The target is a UspA domain-containing protein from Actinomycetota.

Target sequence: MAVMKIIVGVDDSAAGERAARRAVDYARRLGADLDVVFVSHVPATVLAAMGGVPTIGEDFAGAQRTAVWDRIGPIIEGTGARRLDLEGYPPDALVDLATSEKADLVVVGSRGRGDLASLFLGSTSHRVVNHAPCDVLVVRGEEA

Starting minibinder sequence: KIVIVELEGYSSKEIVKFFVNLGRKLREKGIEFYIILDEDNDKLYSLFKEELGNDEVIKLLRVKFPN

Structure prediction before any mutation:
């Protein structure tokens, strides 16, 4: 009997934190393996605005990872969850990981860092809902 | 494939129409769509029922969200 696999996408936001908490609770109750995944991304327009210096881009990604894991780390400490740092476009990276890991469930927040407050469903969540190869849970968020 | 959306927040016809439209697109792909509402949000539930009528494009559930 195969162990269930849950993947949760997180970021440095309240929605990401709620998604992580729900994914931990689900993994515990179901006896599932849990991957907690942050996807770092430095847009070309940001690099252009910063003068295109490669070390600034690397520092930007590192700062993102630090902020995310400072926030999410305490939530997943002691749970046995695996932390993953990926690079790329978050929806594609999550869908690709779910495919390669044969995940049974992808968990995402309703919106993430950088999403417009006017959106009912953030860009990552909307794409994951449409393209994930498995079941998807969009965790509740407070209306801004 | 099943998609579940936990929906919390203020009640508006605009949010209901957005999710009903999403549900129709998901149904075209053979994807089952559930929306879970806070059991205390009667207004949002009523707006969904009004927009859906007898259409089962969304399966509505009401729960008490954990605090």
């Amino acid at each position: 009997m195969a162990v269930m696999k849950i993947i949760v996408g997180v970021d440095d936001s309240a929605a990401g934190e709620r998604a992580a908490r729900r994914a931990v609770d689900y993994a515990r109750r179901l006896g599932a393996d849990l991957d907690v995944v942050f996807v770092s991304h430095v847009p070309a327009t940001v690099l252009a605005a910063m003068g295109g210096v490669p070390t600034i881009g690397e520092d930007f990604a590192g700062a993102q990872r630090t902020a995310v894991w400072d926030r999410i780390g305490p939530i997943i400490e002691g749970t046995g969850a695996r932390r993953l740092d990926l690079e790329g476009y978050p929806p594609d990276a999550l869908v690709d990981l779910a495919t390669s890991e044969k995940a049974d469930l992808v968990v995402v927040g309703s919106r993430g860092r950088g999403d417009l407050a006017s959106l009912f469903l953030g860009s990552t969540s909307h794409r994951v809902v449409n393209h994930a190869p498995c079941d998807v849970l969009v965790v509740r968020g407070e209306e801004a | 494939k099943i998609v579940i959306v936990e929906l919390e927040g203020y009640s508006s016809k605009e949010i209901v129409k957005f999710f009903v439209n999403l549900g129709r697109k998901l149904r075209e792909k053979g994807i089952e769509f559930y929306i879970i509402l806070d059991e205390d949000n009667d207004k949002l539930y009523s707006l969904f029922k009004e927009e859906l009528g007898n259409d089962e494009v969304i399966k509505l559930l009401r729960v008490k969200f954990p605090n």

All structures and effects described here are computed predictions, and none has been tested by experiment.

## Variant 1: positions 3 and 10

There is reason to expect that Val3 to Ile with Tyr10 to Met makes binding neither stronger nor weaker. In the binder's first strand, Ile3 keeps valine's contact with target Val129 and also reaches Val136. In the following loop, Tyr10 hydrogen-bonds to target Glu143, whereas methionine, lacking a hydroxyl, only grazes Arg140 and Glu142. The effects may be small or may cancel, and the starting design remains the current lead.

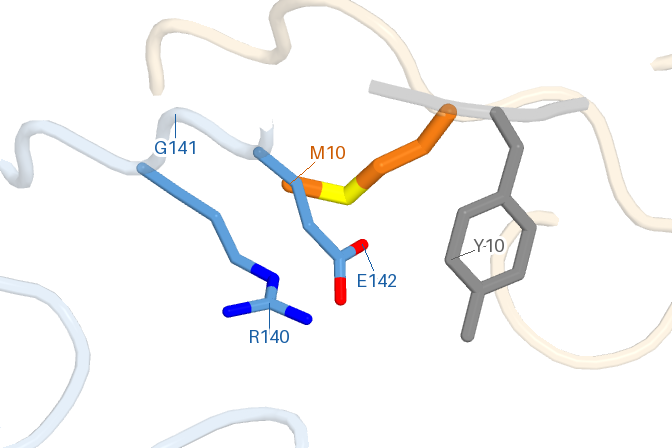
Tyr10 to Met near target Arg140, Gly141 and Glu142, with the old binder overlaid on the new pose, the old side chain gray, the new one orange and target residues blue. Here and below, any dashes link polar atoms that lie close in one sampled model; the discussion ignores those that don't recur across predictions.

## Variant 2: positions 4 and 14

Relative to the current lead, Ile4 to Glu with Glu14 to Tyr is predicted to bind far worse. No reliable bound arrangement emerges. In the lead, Ile4 pairs through its backbone with target Val136 and Val138 and rests against Leu137, while Glu14, in the first helix, touches target Phe120. A charge beside Leu137 is a plausible cause, but either substitution could be responsible. Both are dropped.

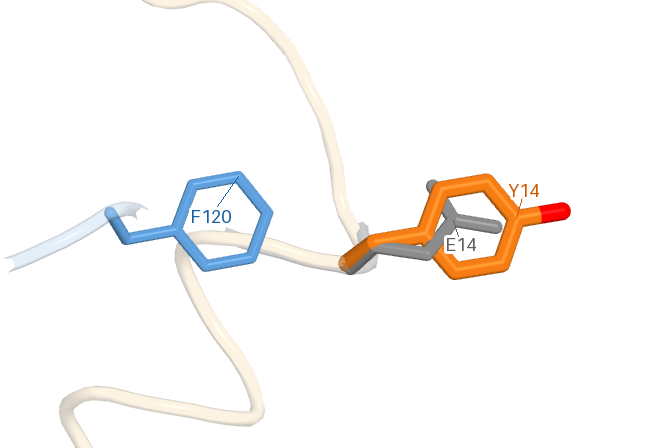
Glu14 to Tyr beside target Phe120, with the variant overlaid on the earlier pose.

## Variant 3: positions 15 and 29

The variant combining Ile15 to Val with Lys29 to His has predicted binding on par with the current lead. Both sites lie in the first helix. The smaller valine still reaches target Phe120, while histidine loses lysine's hydrogen bond to target Asn130, suggesting that this bond contributes little. The lead is unchanged.

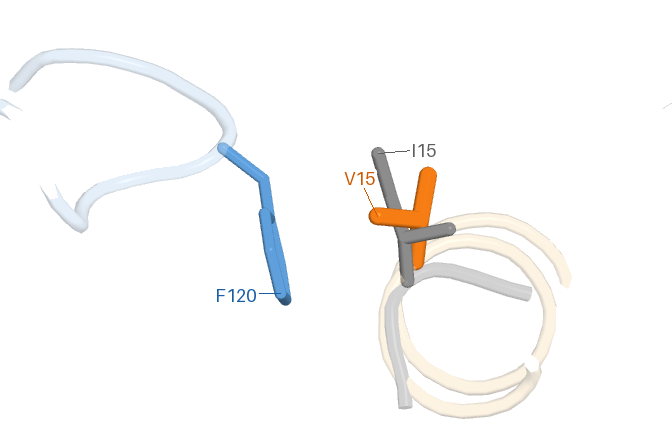
Ile15 to Val beside target Phe120.

## Variant 4: positions 6 and 15

Introduced into the current lead, Glu6 to Asp and Ile15 to Tyr are predicted to preserve binding. The shorter Asp6, in the first strand, keeps the salt bridge to target Arg22 and adds one to Arg140, but gives up contact with Leu137 and Val139. Tyr15 meets target Phe120 as isoleucine does. Arg140 also gains a hydrogen bond from the backbone of binder Leu7 and a salt bridge from binder Asp38. The extra polar contacts bring no net benefit, and neither substitution is kept.

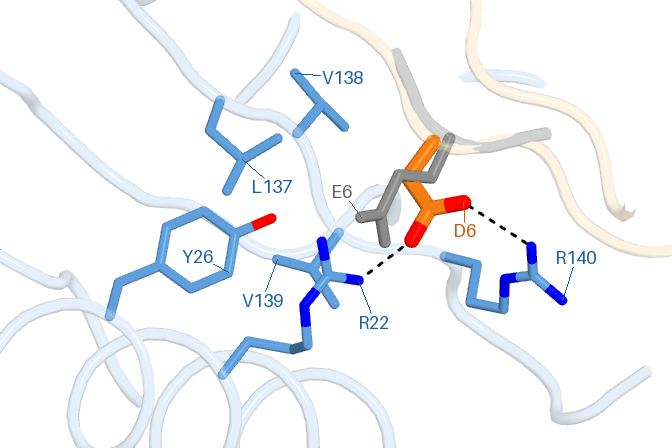
Glu6 to Asp among target Arg22, Tyr26 and Leu137 through Arg140.

## Variant 5: position 1

Lys1 to Glu can be expected to make binding far weaker. The variant has no dependable docking position. In the lead, this terminal lysine touches target Cys134 and hydrogen-bonds to the backbone of Val129 and Ala132, where a target helix ends. The exposed carbonyls at a helix end suit a positively charged donor. Glutamate would likely be repelled by them, and perhaps by target Asp135, so Lys1 stays.

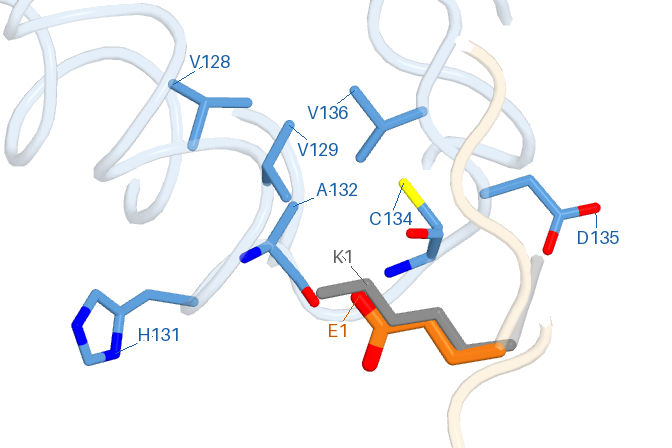
Lys1 to Glu near target Val129, Ala132, Cys134 and Asp135, with the variant overlaid on the earlier pose.

## Variant 6: positions 4 and 8

Compared with the current lead, Ile4 to Val with Glu8 to Ala is expected to bind about the same. Valine, also β-branched and hydrophobic, retains the strand pairing with target Val136 and Val138 and the contact with Leu137. In the loop, Ala8 forfeits glutamate's salt bridge to target Arg140 and merely brushes Gly141, so that bridge appears dispensable. Neither substitution is carried forward.

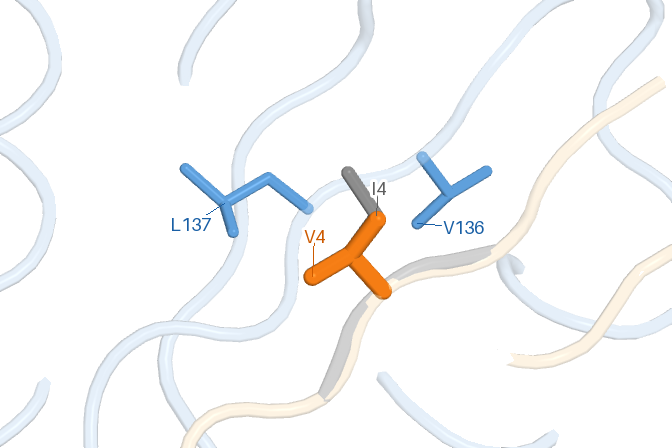
Ile4 to Val beside target Val136 and Leu137.

## Variant 7: positions 15 and 61

For Ile15 to Met with Leu61 to Arg, predicted binding is stronger than that of the current lead. Met15 lies against target Phe120, as isoleucine does, and position 61, in the third strand, has no persistent target contact before or after. The contacts therefore do not explain the gain. Flexible methionine may fit the ring better, or arginine may act indirectly, but the two cannot be separated. This variant becomes the current lead.

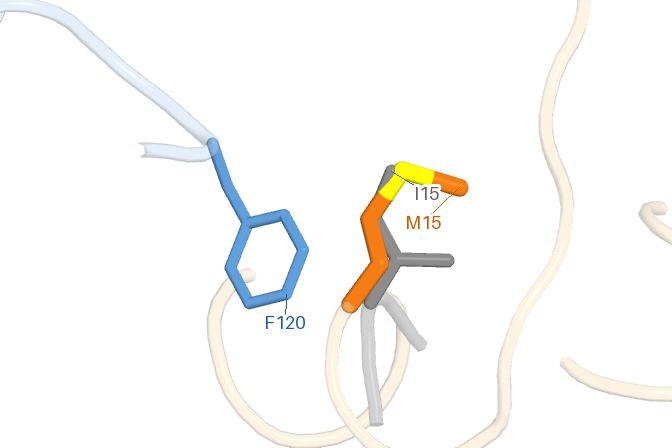
Ile15 to Met beside target Phe120.

## Variant 8: positions 1 and 26

Built into the current lead, Lys1 to Glu and Leu26 to Phe are predicted to loosen binding greatly. No credible complex forms in the model. Both original residues engage target Val129, Lys1 through a hydrogen bond to its backbone and Leu26 through nonpolar contact from the first helix. Glu1 alone is similarly damaging in variant 5, so little can be inferred about Phe26. Both are discarded.

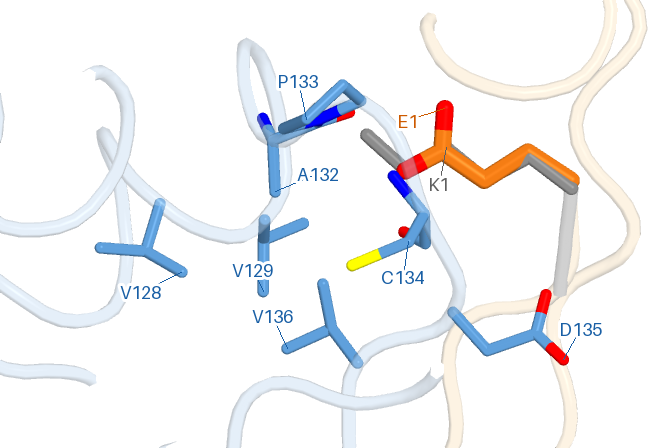
Lys1 to Glu near target Val129, Ala132, Cys134 and Asp135, with the variant overlaid on the earlier pose.

## Variant 9: positions 8 and 15

There is reason to expect that Glu8 to Asp with Met15 to Phe leaves binding much as it is. In this lead, Glu8 forms a salt bridge with target Arg18. Aspartate loses it and sits near the like charge of target Glu143, while Phe15 maintains the contact with target Phe120. Position 15 seems to accept varied nonpolar and aromatic shapes. The lead stands.

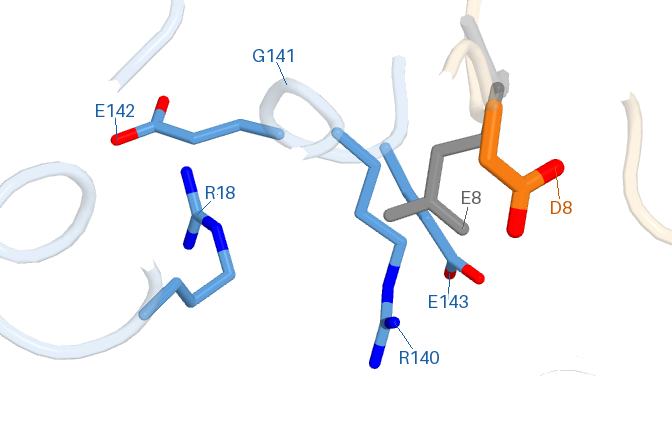
Glu8 to Asp near target Arg18 and Arg140 through Glu143.

## Variant 10: position 1

Relative to the current lead, Lys1 to Tyr is predicted to bind worse. Tyrosine hydrogen-bonds to the backbone of target Val129 and Asn130, in place of Val129 and Ala132, and spreads across Ala132, Cys134, Asp135 and Val136. The broader contact apparently cannot replace lysine's charge. A neutral donor falling between lysine and glutamate fits a preference for positive charge at this helix end, and Lys1 is retained.

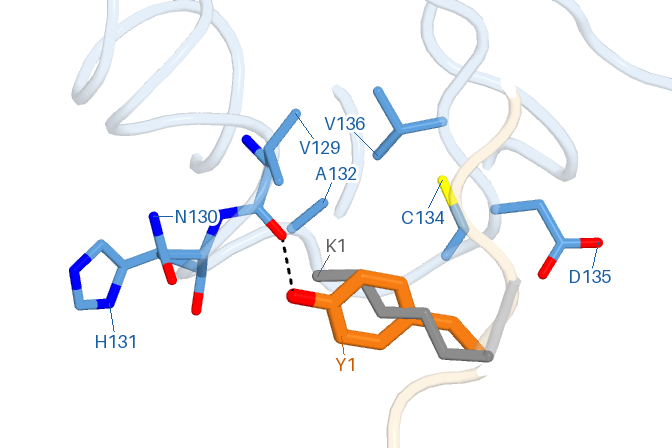
Lys1 to Tyr beside target Val129 through Ala132 and Cys134 through Val136.

## Variant 11: position 65

The Phe65 to His variant has modelled binding on par with the current lead. Phe65, in the C-terminal loop, makes no lasting target contact in this lead. Histidine touches and hydrogen-bonds to target Arg140, but such a bond may do little more than replace one to water. The substitution is not adopted.

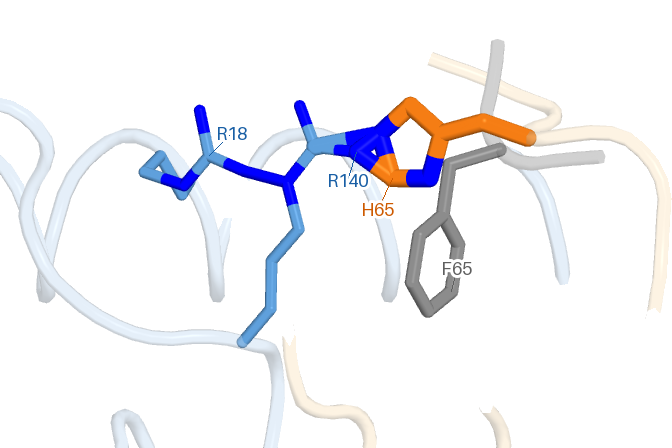
Phe65 to His near target Arg18 and Arg140.

## Variant 12: positions 6 and 18

Placed in the current lead, Glu6 to Val and Phe18 to His are predicted to loosen binding. Val6 pairs with the backbone of target Val138 and Arg140 but loses the Arg22 salt bridge and the Leu137 contact. In the first helix, the more polar His18 keeps target Phe120 but lets go of Leu121.

Other binder residues adjust: Glu8 bridges to target Arg22, Met15 reaches Arg140, and Phe19 moves from Phe120 to Leu121. Either the lost acid or the reduced hydrophobic cover could account for the decline, and both substitutions are dropped.

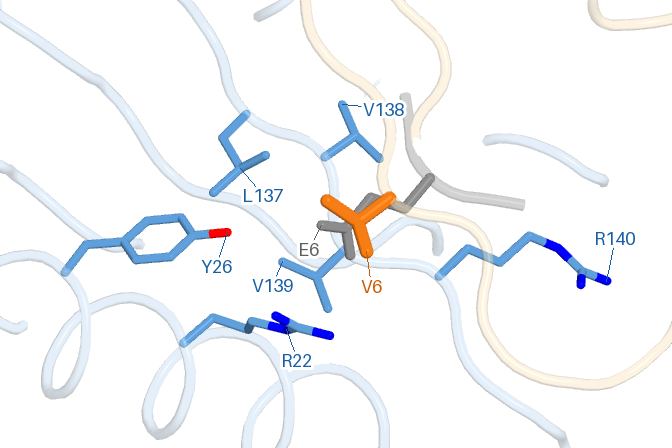
Glu6 to Val among target Arg22, Tyr26 and Leu137 through Arg140.

## Variant 13: positions 3 and 14

Val3 to Asn with Glu14 to Lys can be expected to make binding far weaker. The model finds no convincing placement on the target. Asparagine puts a polar group where Val3 meets target Val129, and lysine reverses the charge of a residue touching target Phe120. As in variant 2, a polar strand substitution accompanies a change at position 14, so the cause remains ambiguous. The lead is unchanged.

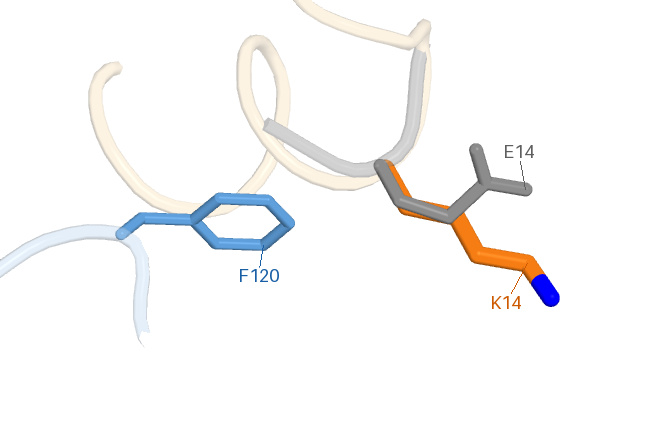
Glu14 to Lys beside target Phe120, with the variant overlaid on the earlier pose.

## Variant 14: position 8

Against the current lead, Glu8 to Ser is predicted to bind about equally well. Serine trades the salt bridge with target Arg18 for a hydrogen bond to the backbone of Gly141. Together with the alanine and aspartate variants, this suggests that the loop does not depend on a salt bridge here. Ser8 is not carried forward.

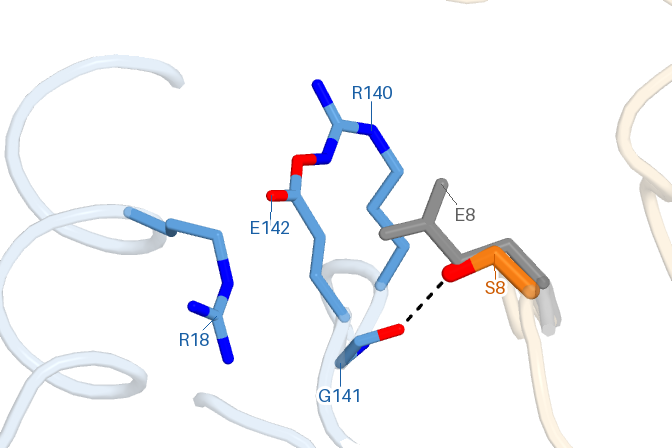
Glu8 to Ser near target Arg18, Arg140, Gly141 and Glu142.

## Variant 15: positions 7 and 31

With Leu7 to Ala and Ile31 to Thr, predicted binding is stronger than that of the current lead. Neither original residue holds a stable target contact. Ala7, in the first strand, only skims target Arg140, and Thr31, in a loop, still makes no regular contact. Elsewhere, binder Glu8 gains hydrogen bonds to target Ser110 and the Gly141 backbone, and binder Leu22 meets target Val129. Smaller side chains may let the binder settle differently, though neither can be credited alone. The variant becomes the current lead.

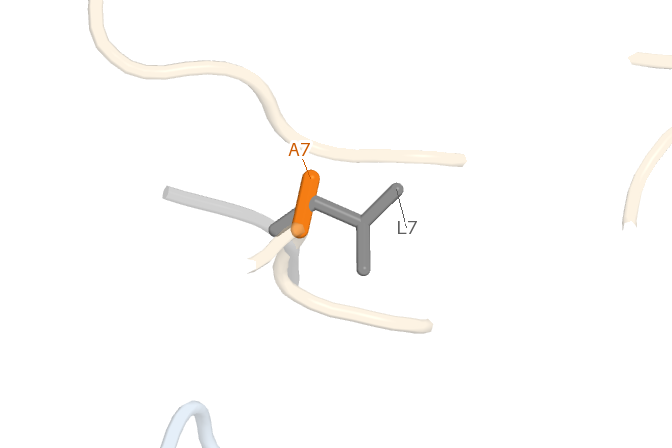
Leu7 to Ala, with no target residue near enough to appear.

## Variant 16: position 8

Engineered into the current lead, Glu8 to Arg is predicted to tighten binding. Glutamate's hydrogen bonds to target Ser110 and Gly141 give way to bonds between the Arg8 backbone and target Arg140. Binder Tyr10 also bonds to Arg140 through its backbone. Binder Glu6 gains a hydrogen bond to target Tyr26 and now pairs with Arg140 backbone to backbone, while losing Val139, and Lys1 loses its contact with target Cys134.

Since Arg8 forms no salt bridge, the benefit plausibly comes from a repositioned loop that extends the backbone pairing. The substitution is kept.

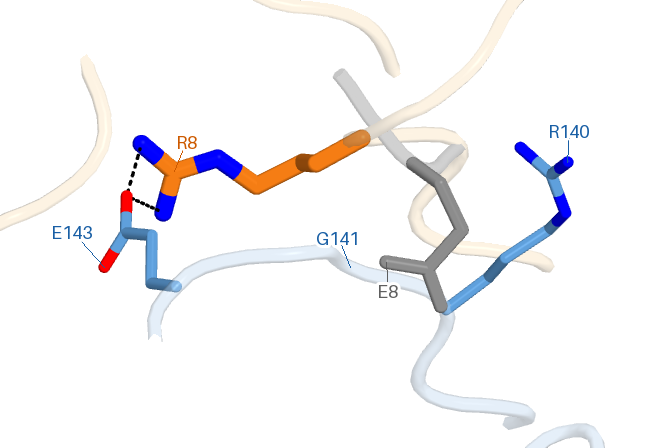
Glu8 to Arg near target Arg140, Gly141 and Glu143, with the old binder overlaid on the new pose.

## The final design

Variant 16 is the best design overall, carrying Leu7 to Ala, Glu8 to Arg, Ile15 to Met, Ile31 to Thr and Leu61 to Arg. Its interface is modelled with confidence, and its predicted binding is far stronger than that of the starting design.

Final sequence: KIVIVEARGYSSKEMVKFFVNLGRKLREKGTEFYIILDEDNDKLYSLFKEELGNDEVIKLRRVKFPN

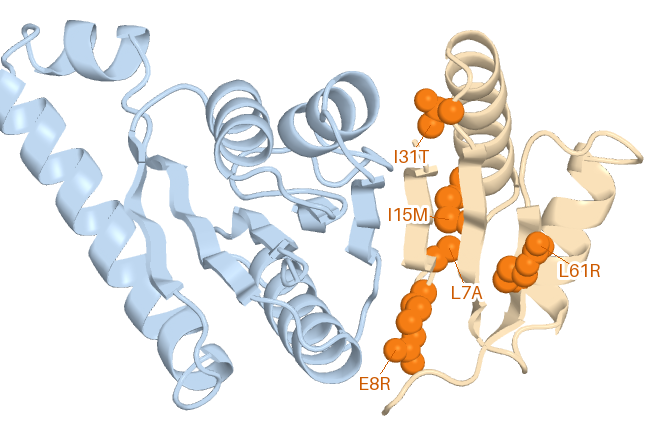
The final complex, with the target pale blue, the binder pale orange and side chains that differ from the start as orange spheres.

## What this target wants

The predictions favor a binder strand that pairs with the target's Asp135 to Arg140 stretch, through backbone bonds from positions 2, 4 and 6, continued by loop residues 8 and 10. Lysine is preferred at position 1, facing the backbone of target Val129 and Ala132. Positions 3 and 4 suit valine or isoleucine, against target Val129 and Leu137. Position 6 accommodates either acid opposite target Arg22, and arginine does best among the residues tried at position 8.

The binder's first helix supplies nonpolar cover, with Met15, Phe18 and Phe19 on the target's Phe120 and Leu121 patch and Leu26 on Val129. Position 15 is permissive. Positions 7, 31 and 61 merit attention despite little direct contact, although their individual effects are unresolved.

The clearest thing to avoid is an acid at position 1, where tyrosine is also unfavorable. Polar residues at 3 or 4, replacement of Glu14, valine at 6 and histidine at 18 are suspect, but only on evidence from paired substitutions. Added peripheral hydrogen bonds or salt bridges do not reliably improve predicted binding.